A nanobody against an FCB group anaerobic dehydrogenase

The starting design is a 112-residue nanobody that sets all three CDRs and part of its framework against the strands and loops of an anaerobic dehydrogenase from the FCB group, possibly a single domain of it. All structures and binding effects described here are computed, not measured.

Target: MNVFAEVEDHPGYYIFKCPGCGLAHYVNTNPEFGIVWQFNGNLVKPTISPSLFVNASGLNPTTPKCHSFIKEGKIEFLNDCTHELAGKIIDLTEI

Starting nanobody: EVQLVESGGGLVQAGGSLRLSCVASGIIVGFHIMAWYRQPPGNERDWVATINSRGTYYADSVKGRFTVSRDNAKNTLYLQMNSLEPEDTATYYCWDNYYEIWGQGTLVTVSS

Numbering runs sequentially along each chain, with no antibody scheme. CDR1 lies against target Val7, His10, Tyr13 and Tyr26, and CDR2 reaches target Gly22, Leu23, Asn60 and Thr62. CDR3 and the framework gather around the target loop from Asn55 to Thr63. Each round mutates the template, the best nanobody so far, and is judged against it.

1. Ser53→Asn/Tyr98→Thr alters a CDR2 serine that grazes target Leu23 and Ala24, and a CDR3 tyrosine packed on target Tyr26 and Val54. The resulting nanobody is predicted to bind about as tightly as the template, which stays. Asn53 hydrogen-bonds to the target's Ala24 backbone, while Thr98 hardly reaches the surface, so a gain may offset a loss.

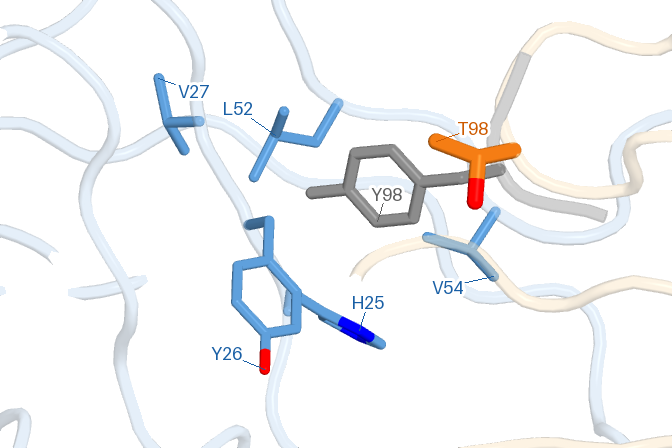
Tyr98→Thr near target His25, Tyr26 and Val54, with the old side chain gray, the new one orange and target residues blue. The close-ups each come from a single predicted structure, whose polar contacts are dashed; only those that persist from model to model count as bonds in the text.

2. His32→Arg/Glu100→Asp changes a CDR1 histidine hydrogen-bonded to target Tyr13 and a CDR3 glutamate bonded to target Ala56 and Ser57. The pair leaves the predicted hold looser and is dropped. The variant has no reliable placement, so contacts cannot explain the loss.

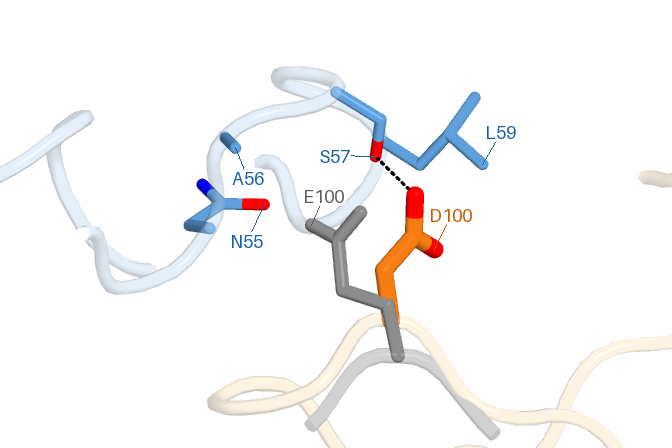
Glu100→Asp beside target Asn55, Ala56 and Ser57.

3. Gly26→Ala/Glu100→Arg enlarges a CDR1 glycine skimming target Phe33 and Gly34, and reverses the charge facing target Ala56 and Ser57. The nanobody is expected to bind far less strongly, and the template stands. Again the pose is uncertain. Arginine may suit that loop's backbone poorly, but either mutation could be responsible.

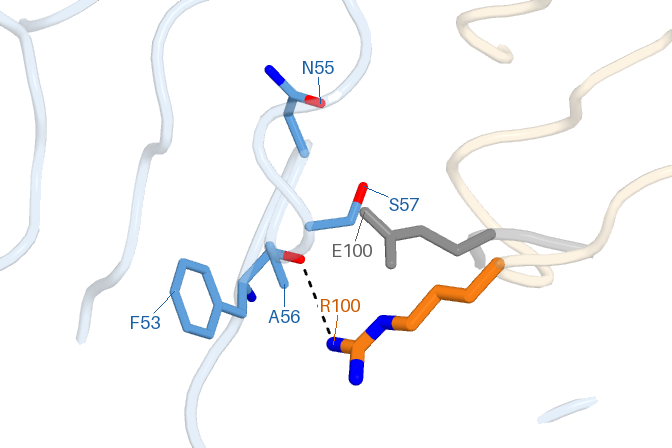
Glu100→Arg beside target Asn55, Ala56 and Ser57.

4. Tyr99→Leu replaces a CDR3 ring resting on target Ile35 and Trp37. The computed effect on binding is favorable, and this becomes the template. Leu99 touches only target Ile35, but binder Asn97 gains hydrogen bonds to target Asn55. The smaller side chain perhaps lets CDR3 settle closer to that loop.

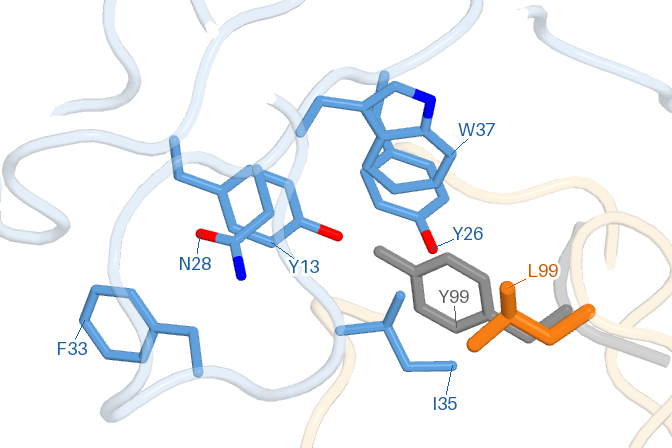
Tyr99→Leu near target Ile35 and Trp37.

5. Ile28→Tyr/Glu100→Asp swaps a CDR1 isoleucine packed on target His10 and Tyr13, and shortens the glutamate at target Ala56 and Ser57. The nanobody now binds more readily in the model, and both mutations carry forward. Tyr28 adds packing on target Phe33 and backbone hydrogen bonds with Tyr13 and Phe33, whereas Asp100 only brushes target Ser57. A ring among aromatic neighbors is the likelier source of the gain, though it is not tested alone.

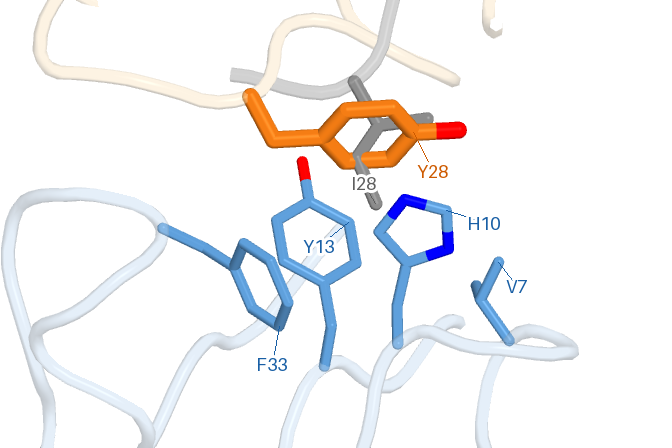
Ile28→Tyr among target His10, Tyr13 and Phe33.

6. Ile33→Trp enlarges a CDR1 residue that leans on target Leu23. Per the model, it probably impairs recognition severely, and it is discarded. Trp33 spreads over target Cys21, Leu23, His25, Val54 and Thr63, but binder Tyr98 loses its hydrogen bonds to target Ala24 and His25. The indole seems to win its contacts by crowding a neighbor.

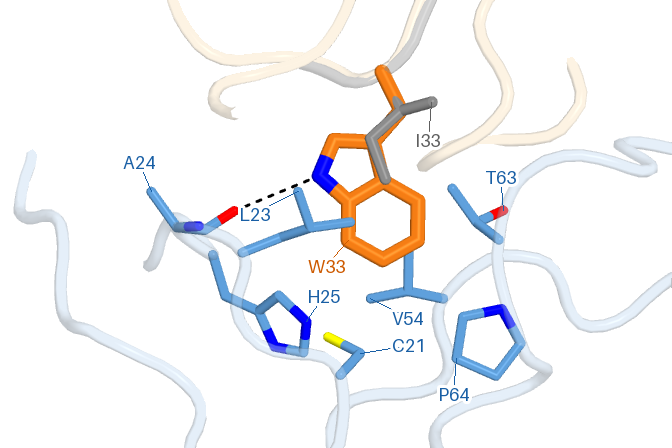
Ile33→Trp near target Cys21, Leu23, His25 and Val54.

7. Tyr28→Ile/Tyr98→Asp removes the rings that sit on target His10, Tyr13 and Phe33 and on target His25, Tyr26 and Val54. The result is a much looser predicted binder, so the template stays. Ile28 still packs but lacks the backbone hydrogen bonds, and Asp98 makes only glancing contact. A small charged group is probably a poor cover for that largely nonpolar patch, though both changes may count.

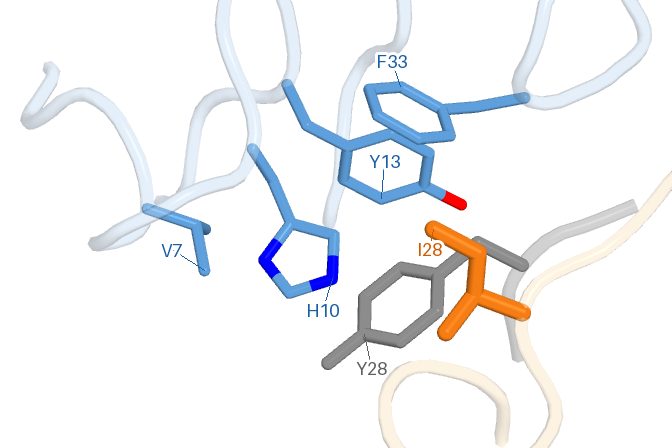
Tyr28→Ile among target His10, Tyr13 and Phe33.

8. Thr50→Gly/Asn97→Ile changes a CDR2 threonine hydrogen-bonded to target Asn60 and a CDR3 asparagine bonded to target Asn55 and Asn60. This leaves the modelled hold looser and is not kept. Gly50 loses steady contact, and Ile97 packs on both asparagines without hydrogen bonds, suggesting that this loop wants polar partners.

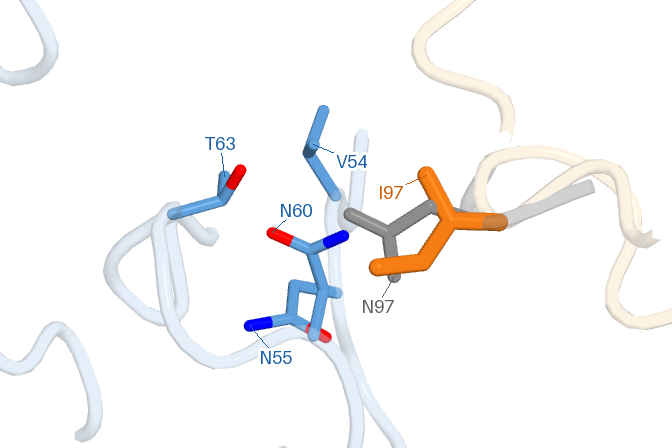
Asn97→Ile beside target Asn55, Asn60 and Thr63.

9. Tyr28→His/Tyr98→Leu revisits the tyrosines lying on target Tyr13 and Phe33 and on target His25 and Tyr26. The nanobody is predicted to bind much less strongly, and the template holds. His28 hydrogen-bonds to target His10 but lets go of Tyr13, while Leu98 scarcely meets its patch. Both replacements may be too small to bridge these surfaces.

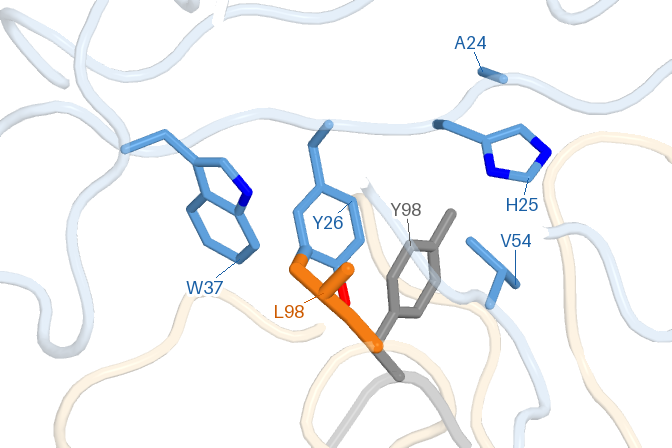
Tyr98→Leu near target His25, Tyr26 and Val54.

10. Leu99→Trp puts an indole in place of the leucine touching target Ile35. The computed verdict is strongly unfavorable, so leucine stays. Trp99 covers target Gly34, Ile35 and Trp37, yet binder Tyr98 comes away from target Ala24 and His25. As with the original tyrosine, bulk here appears to compromise the seating of CDR3.

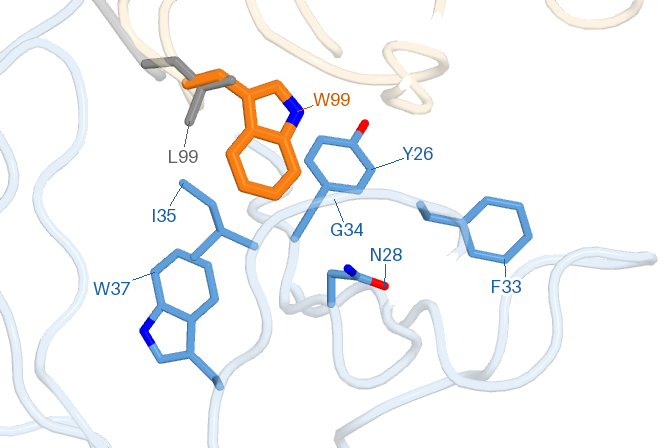
Leu99→Trp near target Gly34, Ile35 and Trp37.

11. Asn97→Asp/Asp100→Glu charges the residue bonded to target Asn55 and Asn60, and lengthens the one brushing target Ser57. The nanobody is now expected to bind far more readily and becomes the template. Asp97 hydrogen-bonds to target Asn60 and Thr63 and pairs backbones with Asn55, while Glu100 regains target Ala56 and Ser57. Both carboxylates plausibly reach the loop's hydrogen-bond donors, and their shares cannot be separated.

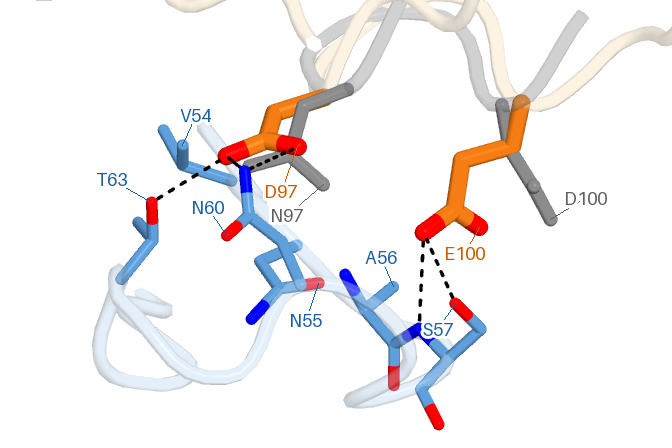
Asn97→Asp/Asp100→Glu along target Asn55, Ala56, Ser57, Asn60 and Thr63.

12. Phe31→Lys/Asp97→Asn replaces a CDR1 ring packed on target Val7 and Ile15, and neutralizes the aspartate at target Asn55, Asn60 and Thr63. In the model, recognition probably suffers greatly, and neither is retained. Lys31 shifts from target Val7 toward Tyr26, and Asn97 keeps its hydrogen bond to target Thr63 but not those to Asn55 and Asn60. Charge on a hydrophobic patch and a thinner polar network could both contribute.

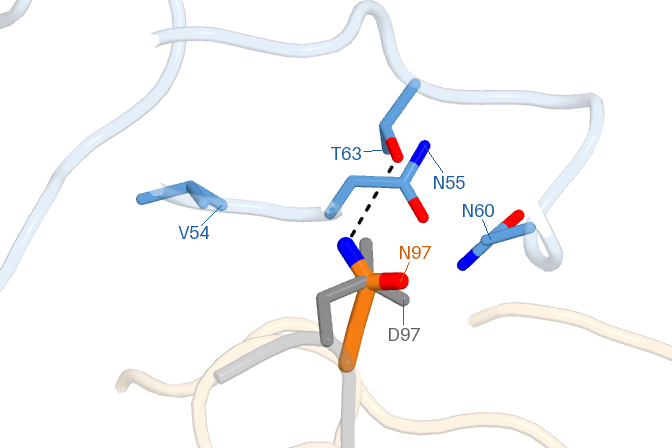
Asp97→Asn beside target Asn55, Asn60 and Thr63.

13. Ser53→Gly/Tyr98→Phe strips hydroxyls from residues hydrogen-bonded to the target's Ala24 backbone and His25, respectively. The outcome is a looser predicted binder, leaving the template unchanged. Phe98 still packs on target His25, Tyr26 and Val54, but Gly53 only grazes target Leu23. The missing hydrogen bonds to this strand are a likely cause.

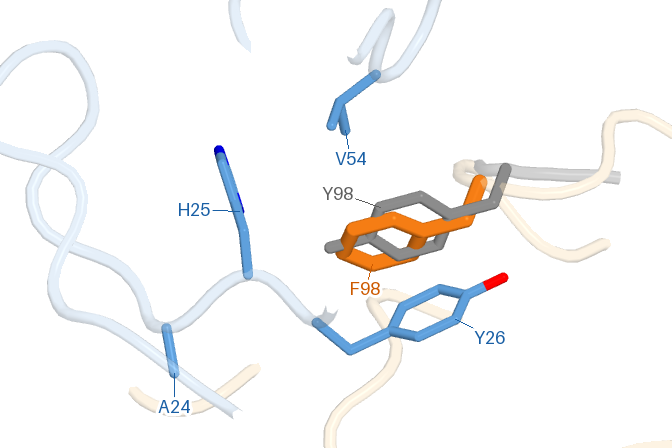
Tyr98→Phe near target His25, Tyr26 and Val54.

14. Val29→Leu/Leu99→Ile exchanges aliphatic residues that lightly touch target Tyr13 and Ile35, respectively. The computed hold stays about as it was, and so does the template. Leu29 has no lasting contact and Ile99 still skims target Ile35, consistent with peripheral positions that tolerate conservative changes.

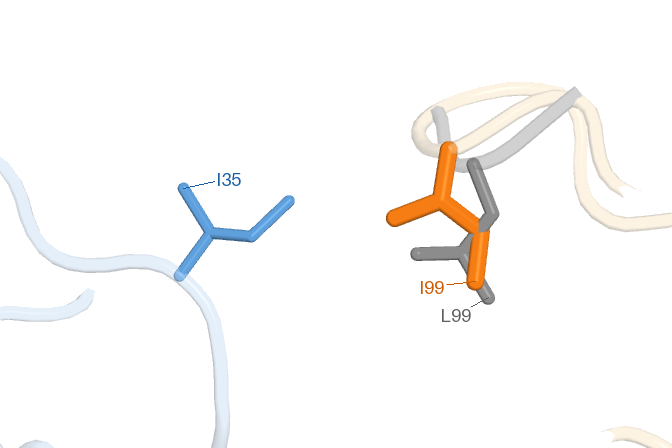
Leu99→Ile beside target Ile35.

15. Tyr28→Gln/Thr50→Gln alters the ring on target His10, Tyr13 and Phe33, and the threonine now bonded to target Asn60 and Thr62. The nanobody is predicted to bind far less strongly and is set aside. No dependable pose emerges, so the cause is open, although two separate anchors have been changed at once.

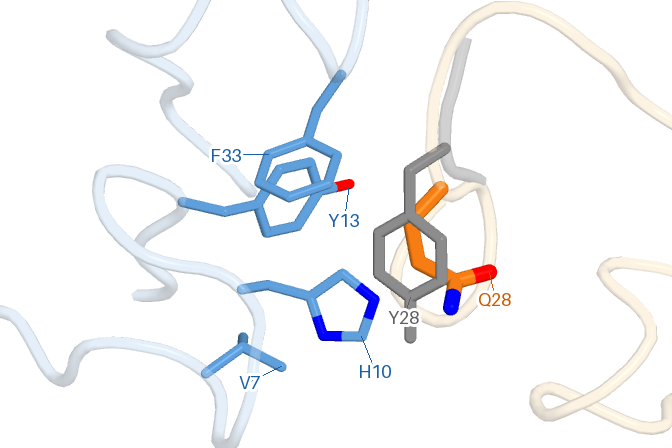
Tyr28→Gln, laid onto the template's pose, near target His10, Tyr13 and Phe33.

16. Ala35→Tyr/Trp95→Arg changes a CDR1 alanine just touching target Asn60 and a CDR3 tryptophan packed on target Leu59. The predicted effect is very unfavorable, and the template remains. Tyr35 reaches target Asn60 and Thr63, but Arg95 hardly touches Leu59, and framework Tyr37 loses its bond to the target's Asn60 backbone. Lost hydrophobic cover or crowding could explain it.

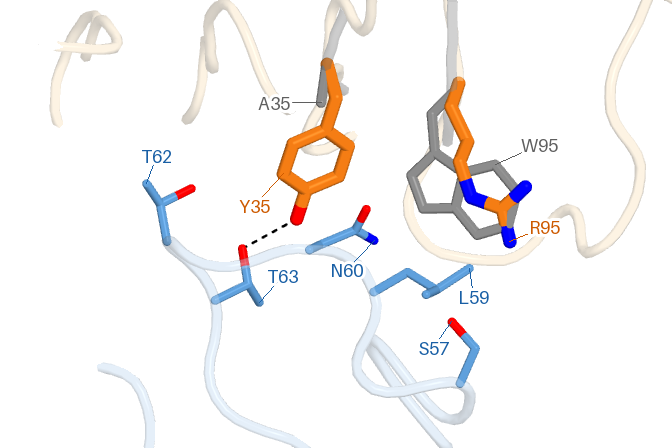
Ala35→Tyr/Trp95→Arg around target Leu59, Asn60 and Thr63.

17. Thr50→Ser/Asp97→Tyr trims the threonine at target Asn60 and Thr62, and replaces the aspartate at target Asn60 and Thr63. The nanobody now binds much less readily in the model, so both are dropped. Ser50 is barely in contact, and Tyr97 adds packing on target Leu59 but forfeits the side-chain hydrogen bonds. Extra packing seems a poor substitute for that polar network.

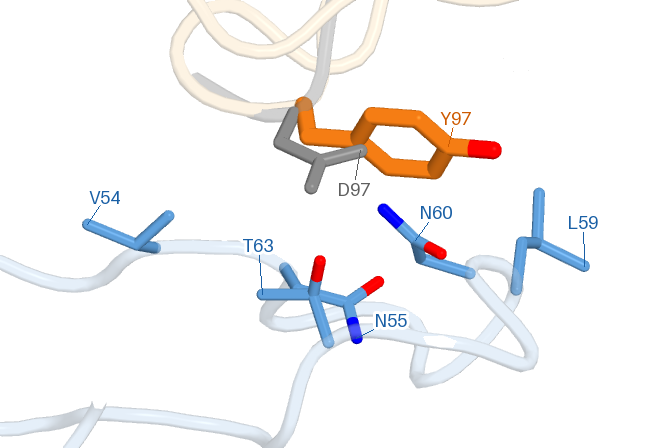
Asp97→Tyr near target Asn55, Leu59, Asn60 and Thr63.

18. Gly30→Ser adds a side chain where the CDR1 backbone hydrogen-bonds to target Tyr13. Per the model, it probably impairs recognition sharply, and glycine stays. Ser30 makes no stable contact, binder Tyr28 loses its backbone pairing with target Phe33, and binder Ile27 leaves target Gly34. Glycine may permit a loop shape that serine disturbs.

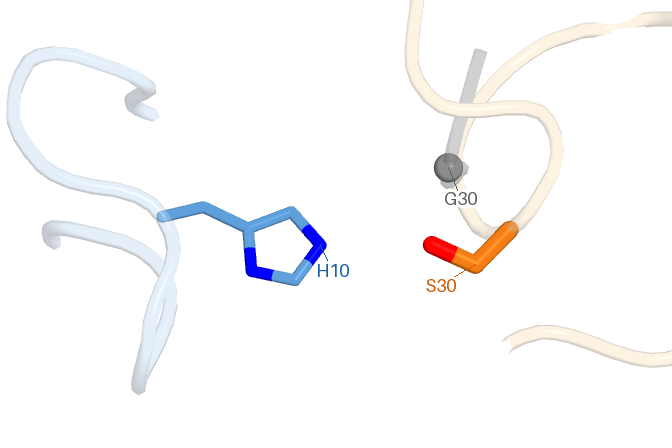
Gly30→Ser near target His10.

The best design is that of round 11, which carries Ile28→Tyr/Asn97→Asp/Tyr99→Leu, with Glu100 restored. It is predicted to bind far better than the start, through a confidently modelled interface.

Final nanobody: EVQLVESGGGLVQAGGSLRLSCVASGIYVGFHIMAWYRQPPGNERDWVATINSRGTYYADSVKGRFTVSRDNAKNTLYLQMNSLEPEDTATYYCWDDYLEIWGQGTLVTVSS

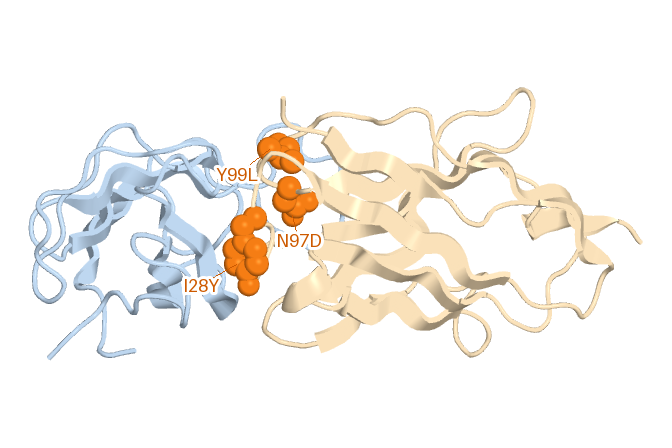
The final complex, with the target pale blue, the nanobody pale orange and side chains that differ from the start as orange spheres.

For the target's Asn55 to Thr63 loop, the predictions favor hydrogen-bonding partners of the right reach: binder Asp97, Glu100 and Thr50, with binder Trp95 and Tyr37 covering target Leu59. On the target's His10, Tyr13 and Phe33 patch they favor binder Tyr28, supported by Gly30 and His32, while binder Phe31 covers target Val7 and Ile15. Along the target's Ala24 to Tyr26 strand they lean toward binder Ser53 and Tyr98, although Asn53 with Thr98 is tolerated in the starting design. Most of these preferences rest on paired mutations.

Single mutations give the clearest guidance: the predictions favor a modest aliphatic residue at binder position 99 and disfavor aromatic bulk there, tryptophan at 33 and serine at 30. Above all, they argue against gaining contacts with a large side chain at the expense of its neighbors' hydrogen bonds.